Improving a minibinder against a DUF2018 domain-containing protein

The starting design is a 73-residue minibinder with two helices, both lying against its target, a DUF2018 domain-containing protein from Campylobacterota.

Target sequence: MDWFDENKSPKDKFFEIVYHANKNLVIEELEDVFKRLAALEIIAEECLGDEVDQKINEIVFTRSGDLEAVETDLYIHTMSNILTKNE

Starting design: SFARRRRLLSAAYLRLLREFVREYGPRYRELRRRGAGAEELHRFLSEALREFFRSYQRARREIDRRVAREEAQ

Predicted starting complex, target first:
Amino acid sequence: MDWFDENKSPKDKFFEIVYHANKNLVIEELEDVFKRLAALEIIAEECLGDEVDQKINEIVFTRSGDLEAVETDLYIHTMSNILTKNE
Amino acid sequence: SFARRRRLLSAAYLRLLREFVREYGPRYRELRRRGAGAEELHRFLSEALREFFRSYQRARREIDRRVAREEAQ
Repeated sequence: MDWFDENKSPKDKFFEIVYHANKNLVIEELEDVFKRLAALEIIAEECLGDEVDQKINEIVFTRSGDLEAVETDLYIHTMSNILTKNE
Repeated sequence: SFARRRRLLSAAYLRLLREFVREYGPRYRELRRRGAGAEELHRFLSEALREFFRSYQRARREIDRRVAREEAQ
């Protein structure tokens, strides 16, 4: 793993951690991610009803720069959670 | 705003990564050059990465507080 390569993306760094990290810590973080996602889906349905999927597609296809930035933050934050879980 | 938070987080990550490489890169390369064993290299990198992500978590919390204050005003 070459963490000193500044050109390696957060996404690539994240998947190296998932591949090599303690599996229990990875599983716990995944459970937290799904719990947060489920809560967001409930909120989205309460706010948008049947339009949720349409709004998701709109973001994916017309706001890809914003989406990529949020994905990058999620990869970084998730790595942080896995590696500092007991702190 | 959402866009501002995103820009601040990205800038913080890149700044901290640059600092991490500057501080720990030469030390890691010196350990390798001295023939440090795999266990010593792994311990060094693990501690360095934990410190990097502790710094990132601090920066993220500060950014979140700053953005929240600005939006409440």

The binder's Phe20, Val21, Tyr24, Tyr28 and Leu45 gather around Phe4 in a target loop, while its Leu49 and Phe53 meet the target's Trp3. The binder's Tyr13, Phe53, Tyr56, Gln57 and Arg60 follow a helical stretch of the target from Asp73 to Thr84. All structures and binding changes described here are computed predictions, unconfirmed by measurement.

Each step makes substitutions in the reference, the best design so far. Residues belong to the binder unless assigned to the target.

Step 1. Problem: Sort E23R with E47R into one of three predicted bins: stronger binder, weaker binder, or no change. Solution: No change is predicted. These positions, one on each helix, make no lasting target contact with either charge, which probably explains why the reversals matter so little. Neither is kept.

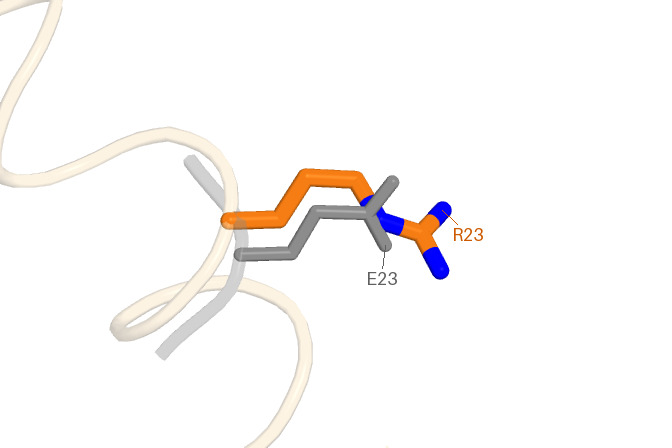
E23R is shown with no target residue near enough to draw; in close-ups, old side chains are gray, new ones orange and target residues blue. Here and below, any dashes link polar atoms that lie close in one sampled model; the description keeps to bonds found in a majority of the models.

Step 2. Problem: Could you assess whether R6H with Q57R makes a better or a worse predicted binder? Solution: A better one. On the first helix, Arg6 only grazes the target's Ala69, whereas His6 rests against its Ala69, Val70 and Asp73. On the second, Arg57 retains glutamine's packing on target Ser80 and hydrogen bond to target Thr84, but loses the bond to that serine. The compact histidine ring may fit more closely, though the two effects cannot be separated here. Both substitutions enter the reference.

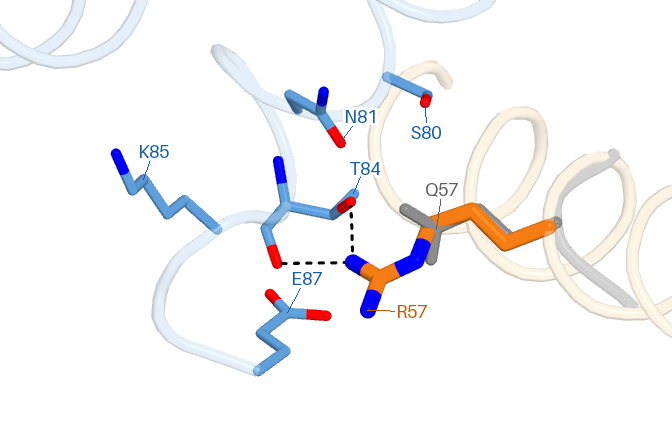
Q57R is shown with target Ser80, Asn81 and Thr84.

Step 3. Problem: True or false: the Y28I and F53H variant is predicted to bind less tightly than the reference. Solution: True, by a wide margin. In the reference, Tyr28 lies against target Phe4, and Phe53 touches the target's Trp3, Met79, Ser80 and Leu83. The variant cannot be placed reliably, so its contacts are unknown. Removing one aromatic ring, or making the other smaller and more polar, could undermine this largely hydrophobic packing. Both substitutions are dropped.

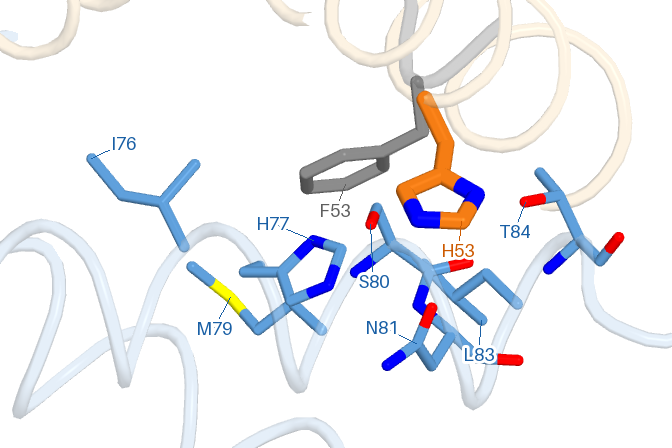
F53H is overlaid on the reference pose near target Met79, Ser80 and Leu83.

Step 4. Problem: Claim: Y13H with Y24F gives a better predicted binder than the reference. Agree or disagree? Solution: Disagree; predicted binding is far worse. On the first helix, Tyr13 starts out against target Pro10 and Ile76, and Tyr24 against target Phe4. Histidine offers less nonpolar surface, and phenylalanine lacks the hydroxyl, but with no dependable model of the complex, neither can be singled out. The tyrosines stay.

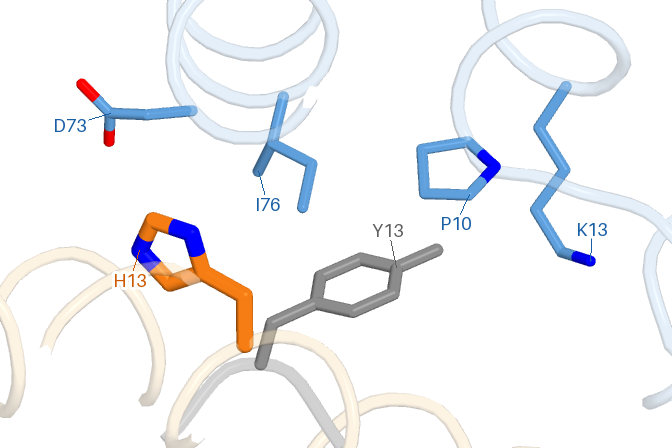
Y13H is shown with target Pro10, Lys13, Asp73 and Ile76.

Step 5. Problem: Sort G25M with Y56L by predicted effect: stronger binder, weaker binder, or no change. Solution: A much weaker predicted binder. Gly25 only brushes target Phe4, while Tyr56 hydrogen-bonds to target Asp73 and leans on target Ile76. Leucine cannot form that bond, and methionine adds bulk where there was no side chain. Either might matter, and the variant's placement is uncertain. The reference stands.

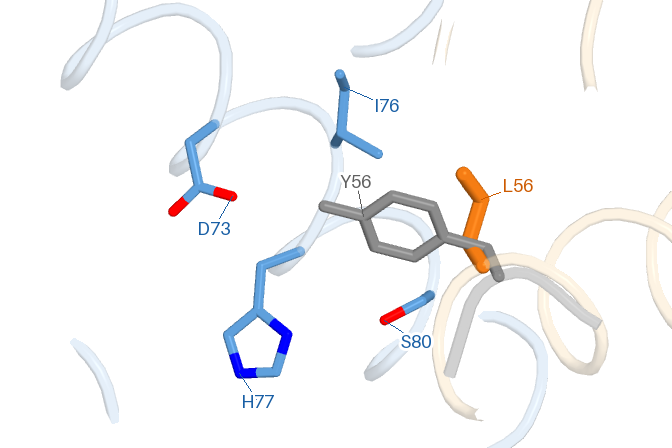
Y56L is overlaid on the reference pose near target Asp73, Ile76, His77 and Ser80.

Step 6. Problem: Would you judge whether R32E makes a better or a worse predicted binder? Solution: Neither; it stays comparable. Arg32, on the first helix, has no steady partner, and Glu32 scarcely reaches target Met1. The site seems too peripheral for charge to count, and Arg32 remains.

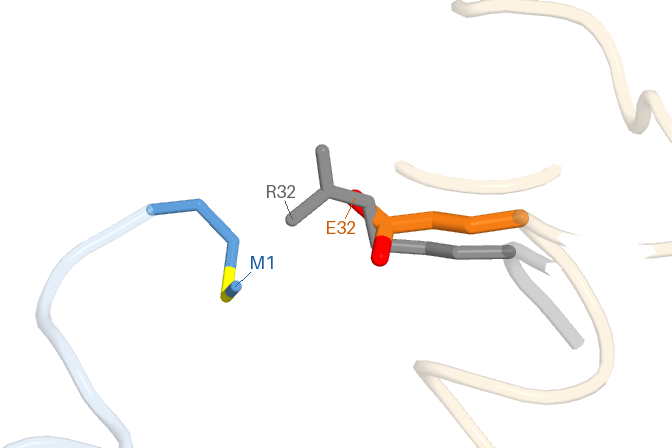
R32E is shown with target Met1.

Step 7. Problem: True or false: the L49F variant is expected to bind less tightly than the reference. Solution: True, and the predicted loss is large. Leu49, on the second helix, sits against target Trp3. Phenylalanine is also hydrophobic, but its larger, rigid ring may not fit beside the tryptophan. Crowding is only an inference, since no trustworthy bound arrangement emerges. Leu49 is retained.

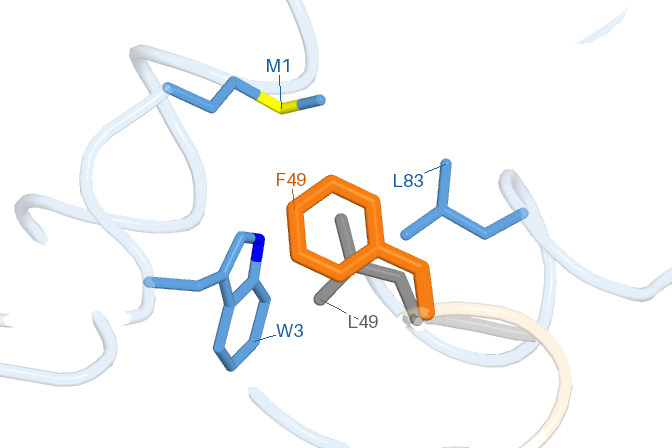
L49F is shown with target Met1, Trp3 and Leu83.

Step 8. Problem: Claim: H6R with Y28W improves predicted binding over the reference. Agree or disagree? Solution: Disagree; it is about equal. Arg6 keeps only target Val70 among the histidine's packing partners, and Trp28 takes over the tyrosine's contact with target Phe4. Perhaps both sites are tolerant, or the effects cancel. Neither substitution is adopted.

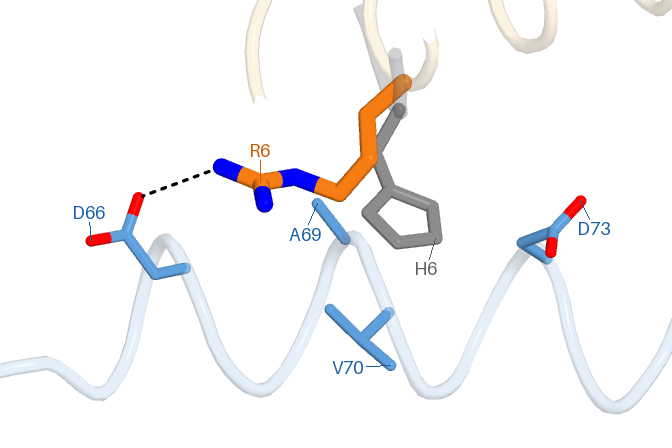
H6R is shown with target Asp66, Ala69, Val70 and Asp73.

Step 9. Problem: Which predicted bin suits S10N: stronger binder, weaker binder, or no change? Solution: Stronger binder, as modelled. Ser10, on the first helix, makes no stable contact. Asn10 hydrogen-bonds to the backbone of target Ala69 and touches target Thr72, and Tyr56 gains contact with target Ser80. The longer amide side chain apparently spans a gap that serine cannot. Asn10 joins the reference.

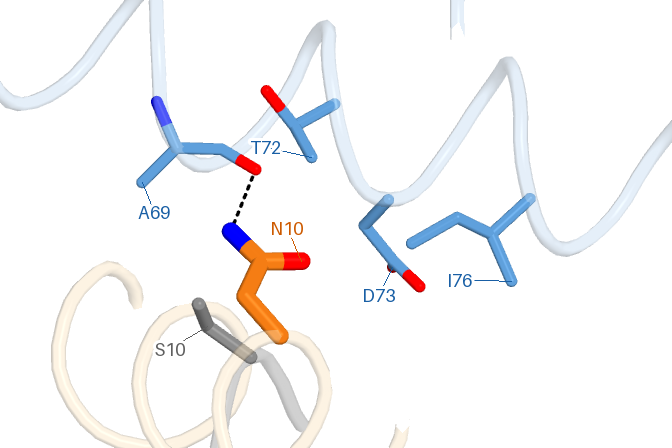
S10N is shown with target Ala69, Thr72, Asp73 and Ile76.

Step 10. Problem: Could you assess whether L49I with F52M makes a better or a worse predicted binder? Solution: A better one. Ile49 preserves the contact with target Trp3, and Met52 reaches that same ring, whereas Phe52 has no regular partner. Asn10 also settles against target Asp73. A branched aliphatic side chain and a flexible methionine may together fit the tryptophan more closely, but neither earns the credit alone. Both are carried forward.

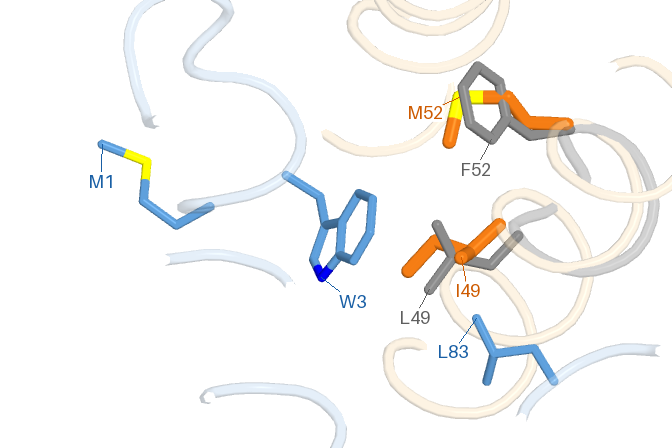
L49I and F52M are shown with target Met1, Trp3 and Leu83.

Step 11. Problem: True or false: the L17Y variant is predicted to bind less tightly than the reference. Solution: True. Leu17, on the first helix, rests on target Lys13. Tyr17 packs against target Glu6 and Lys13, and hydrogen-bonds to that lysine and to the backbone of target Trp3 and Asp5. These added contacts do not explain the loss, a reminder that more bonds need not mean a better design. The reference is unchanged.

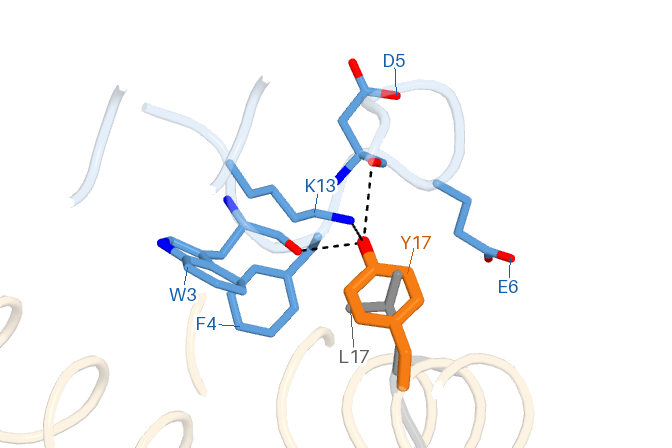
L17Y is shown with target Trp3, Asp5, Glu6 and Lys13.

Step 12. Problem: Claim: A3I with L17Y is a better predicted binder than the reference. Agree or disagree? Solution: Disagree; it is expected to bind worse. Ile3, in the opening loop, touches target Asp66 as alanine does, and Tyr17 repeats its contacts from step 11. At target Asp73, His6 gains a hydrogen bond and Leu9 gains packing, while Asn10 loses its packing. Ile3 evidently fails to offset the tyrosine's cost, and both are discarded.

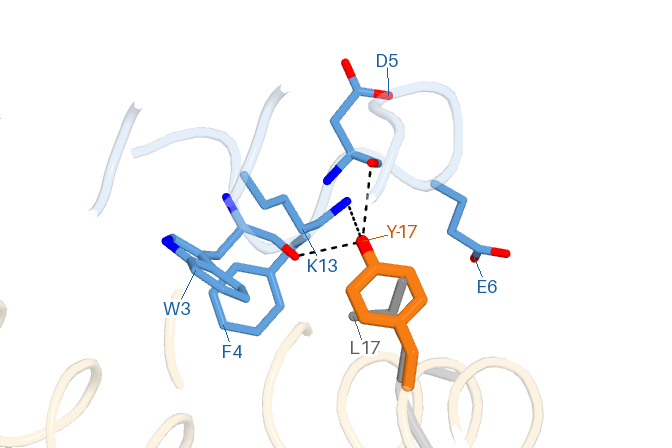
L17Y is shown beside target Trp3, Phe4, Asp5, Glu6 and Lys13.

Step 13. Problem: Sort E62R with E71D into a predicted bin: stronger binder, weaker binder, or no change. Solution: No change is expected. Both sites lie late in the second helix and engage no target residue consistently, before or after, which likely accounts for the result. The glutamates remain.

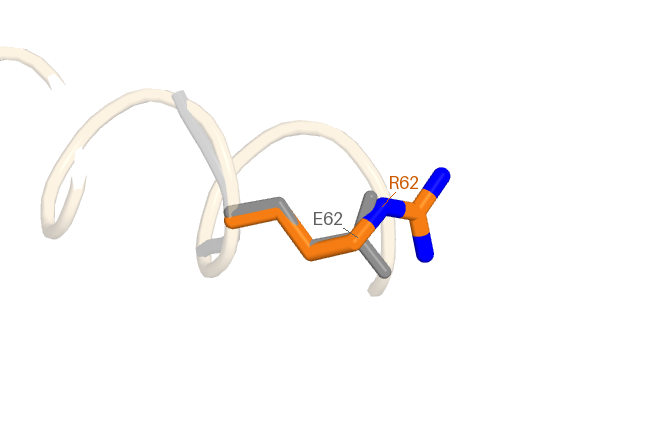
E62R is shown with no target residue close enough to draw.

Step 14. Problem: Would you assess whether R57N makes a better or a worse predicted binder? Solution: A worse one. In the current reference, Arg57 hydrogen-bonds to target Ser80 and Asn81 and lies against the serine. Asn57 bonds to target Ser80 and Thr84 but loses the packing, although Leu9 gains contact with target Asp73. Arginine's length may supply reach and surface that the short amide lacks. Arg57 stays.

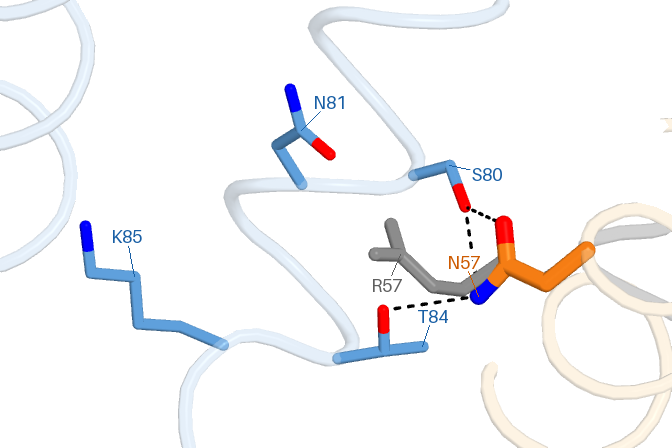
R57N is shown with target Ser80, Asn81, Thr84 and Lys85.

Step 15. Problem: True or false: the G25K variant is modelled to bind less tightly than the reference. Solution: False; predicted binding is roughly equal. Lys25 packs against target Phe4, which glycine only skims. Leu9, Tyr13 and Arg57 gain contacts while Asn10 and Leu17 lose some, so the changes may balance. Room for lysine hints that Y56L was the greater problem in step 5, though methionine could behave differently. Gly25 is retained.

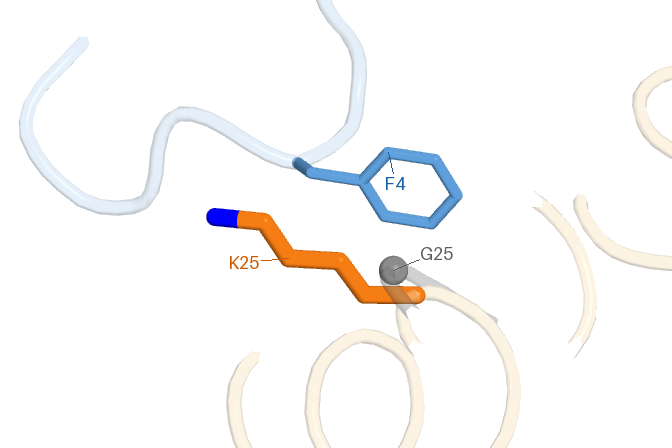
G25K is shown with target Phe4.

Step 16. Problem: Claim: L9H with L17Y is a better predicted binder than the reference. Agree or disagree? Solution: Agree; it is computed to bind better. Leu9 hardly meets target Asp73, whereas His9, on the first helix, both packs against it and hydrogen-bonds to it. Tyr17 makes its step 11 contacts except the hydrogen bond to target Lys13. Tyr56 gains target His77, and Met52 leaves target Trp3. Since L17Y alone is unfavorable, His9 appears to drive the gain, plausibly by giving the carboxylate a polar partner. Its effect without Tyr17 is untested. Both enter the reference.

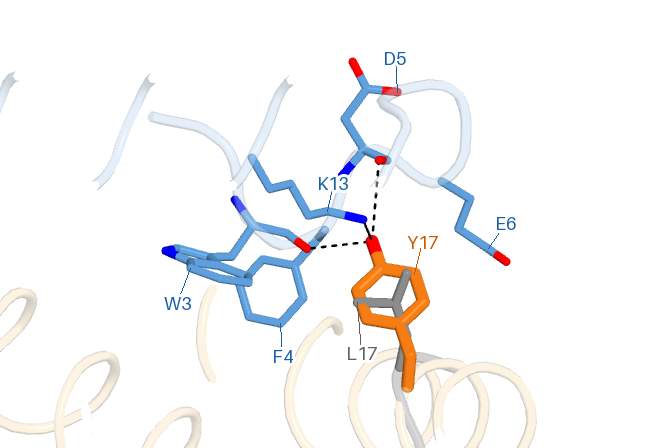
L17Y is shown among target Trp3, Phe4, Asp5, Glu6 and Lys13.

Step 17. Problem: Sort H6K with N10R by predicted effect: stronger binder, weaker binder, or no change. Solution: A weaker predicted binder. Lys6 forms a salt bridge with target Asp73 but gives up histidine's contact with target Val70. Arg10 pairs with target Glu68, abandoning asparagine's bonds to the backbone of target Ala69 and Asp73 and its packing on target Thr72 and Asp73. Phe2 gains a contact, while Ala3 and Arg7 lose contacts, including Arg7's salt bridge to target Asp66. The new charge pairs seem not to repay the lost close fit, though the blame cannot be divided. Neither is kept.

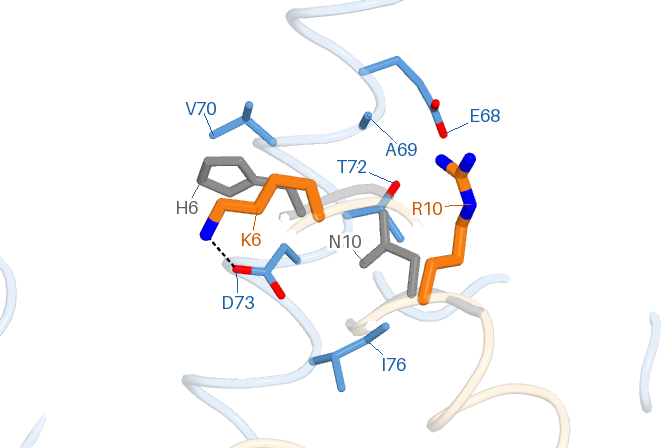
N10R and H6K are shown with target Glu68, Ala69, Val70 and Asp73.

The best design is the one from step 16, which is predicted to bind far better than the start. It carries R6H, L9H, S10N, L17Y, L49I, F52M and Q57R.

Final design: SFARRHRLHNAAYLRLYREFVREYGPRYRELRRRGAGAEELHRFLSEAIREMFRSYRRARREIDRRVAREEAQ

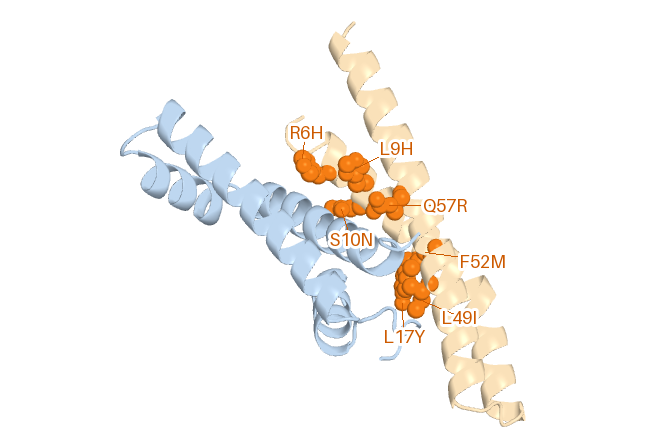
The final complex shows the target in pale blue and the binder in pale orange, with side chains that differ from the start as orange spheres.

The predictions favor a hydrophobic cradle for the target's Trp3 and Phe4, built from binder Phe20, Val21, Tyr24, Tyr28, Leu45, Ile49 and Phe53. Position 49 suits an aliphatic side chain rather than phenylalanine. Tyr13, Phe53 and Tyr56 lay large aromatic rings on the target's helical surface and seem worth preserving, although each is replaced only alongside another substitution.

Around the target's Ala69 and Asp73, the predictions favor compact polar side chains, especially binder His9 and Asn10, with His6 beside them. Farther along, long arginines fit: binder Arg57 reaches target Ser80 and Asn81, Arg60 pairs with target Asp73, and Arg50 and Arg54 pair with target Glu87. The predictions discourage asparagine at 57, lysine at 6 together with arginine at 10, and Tyr17 without His9, and they give no reward for the charge swaps tried away from the interface.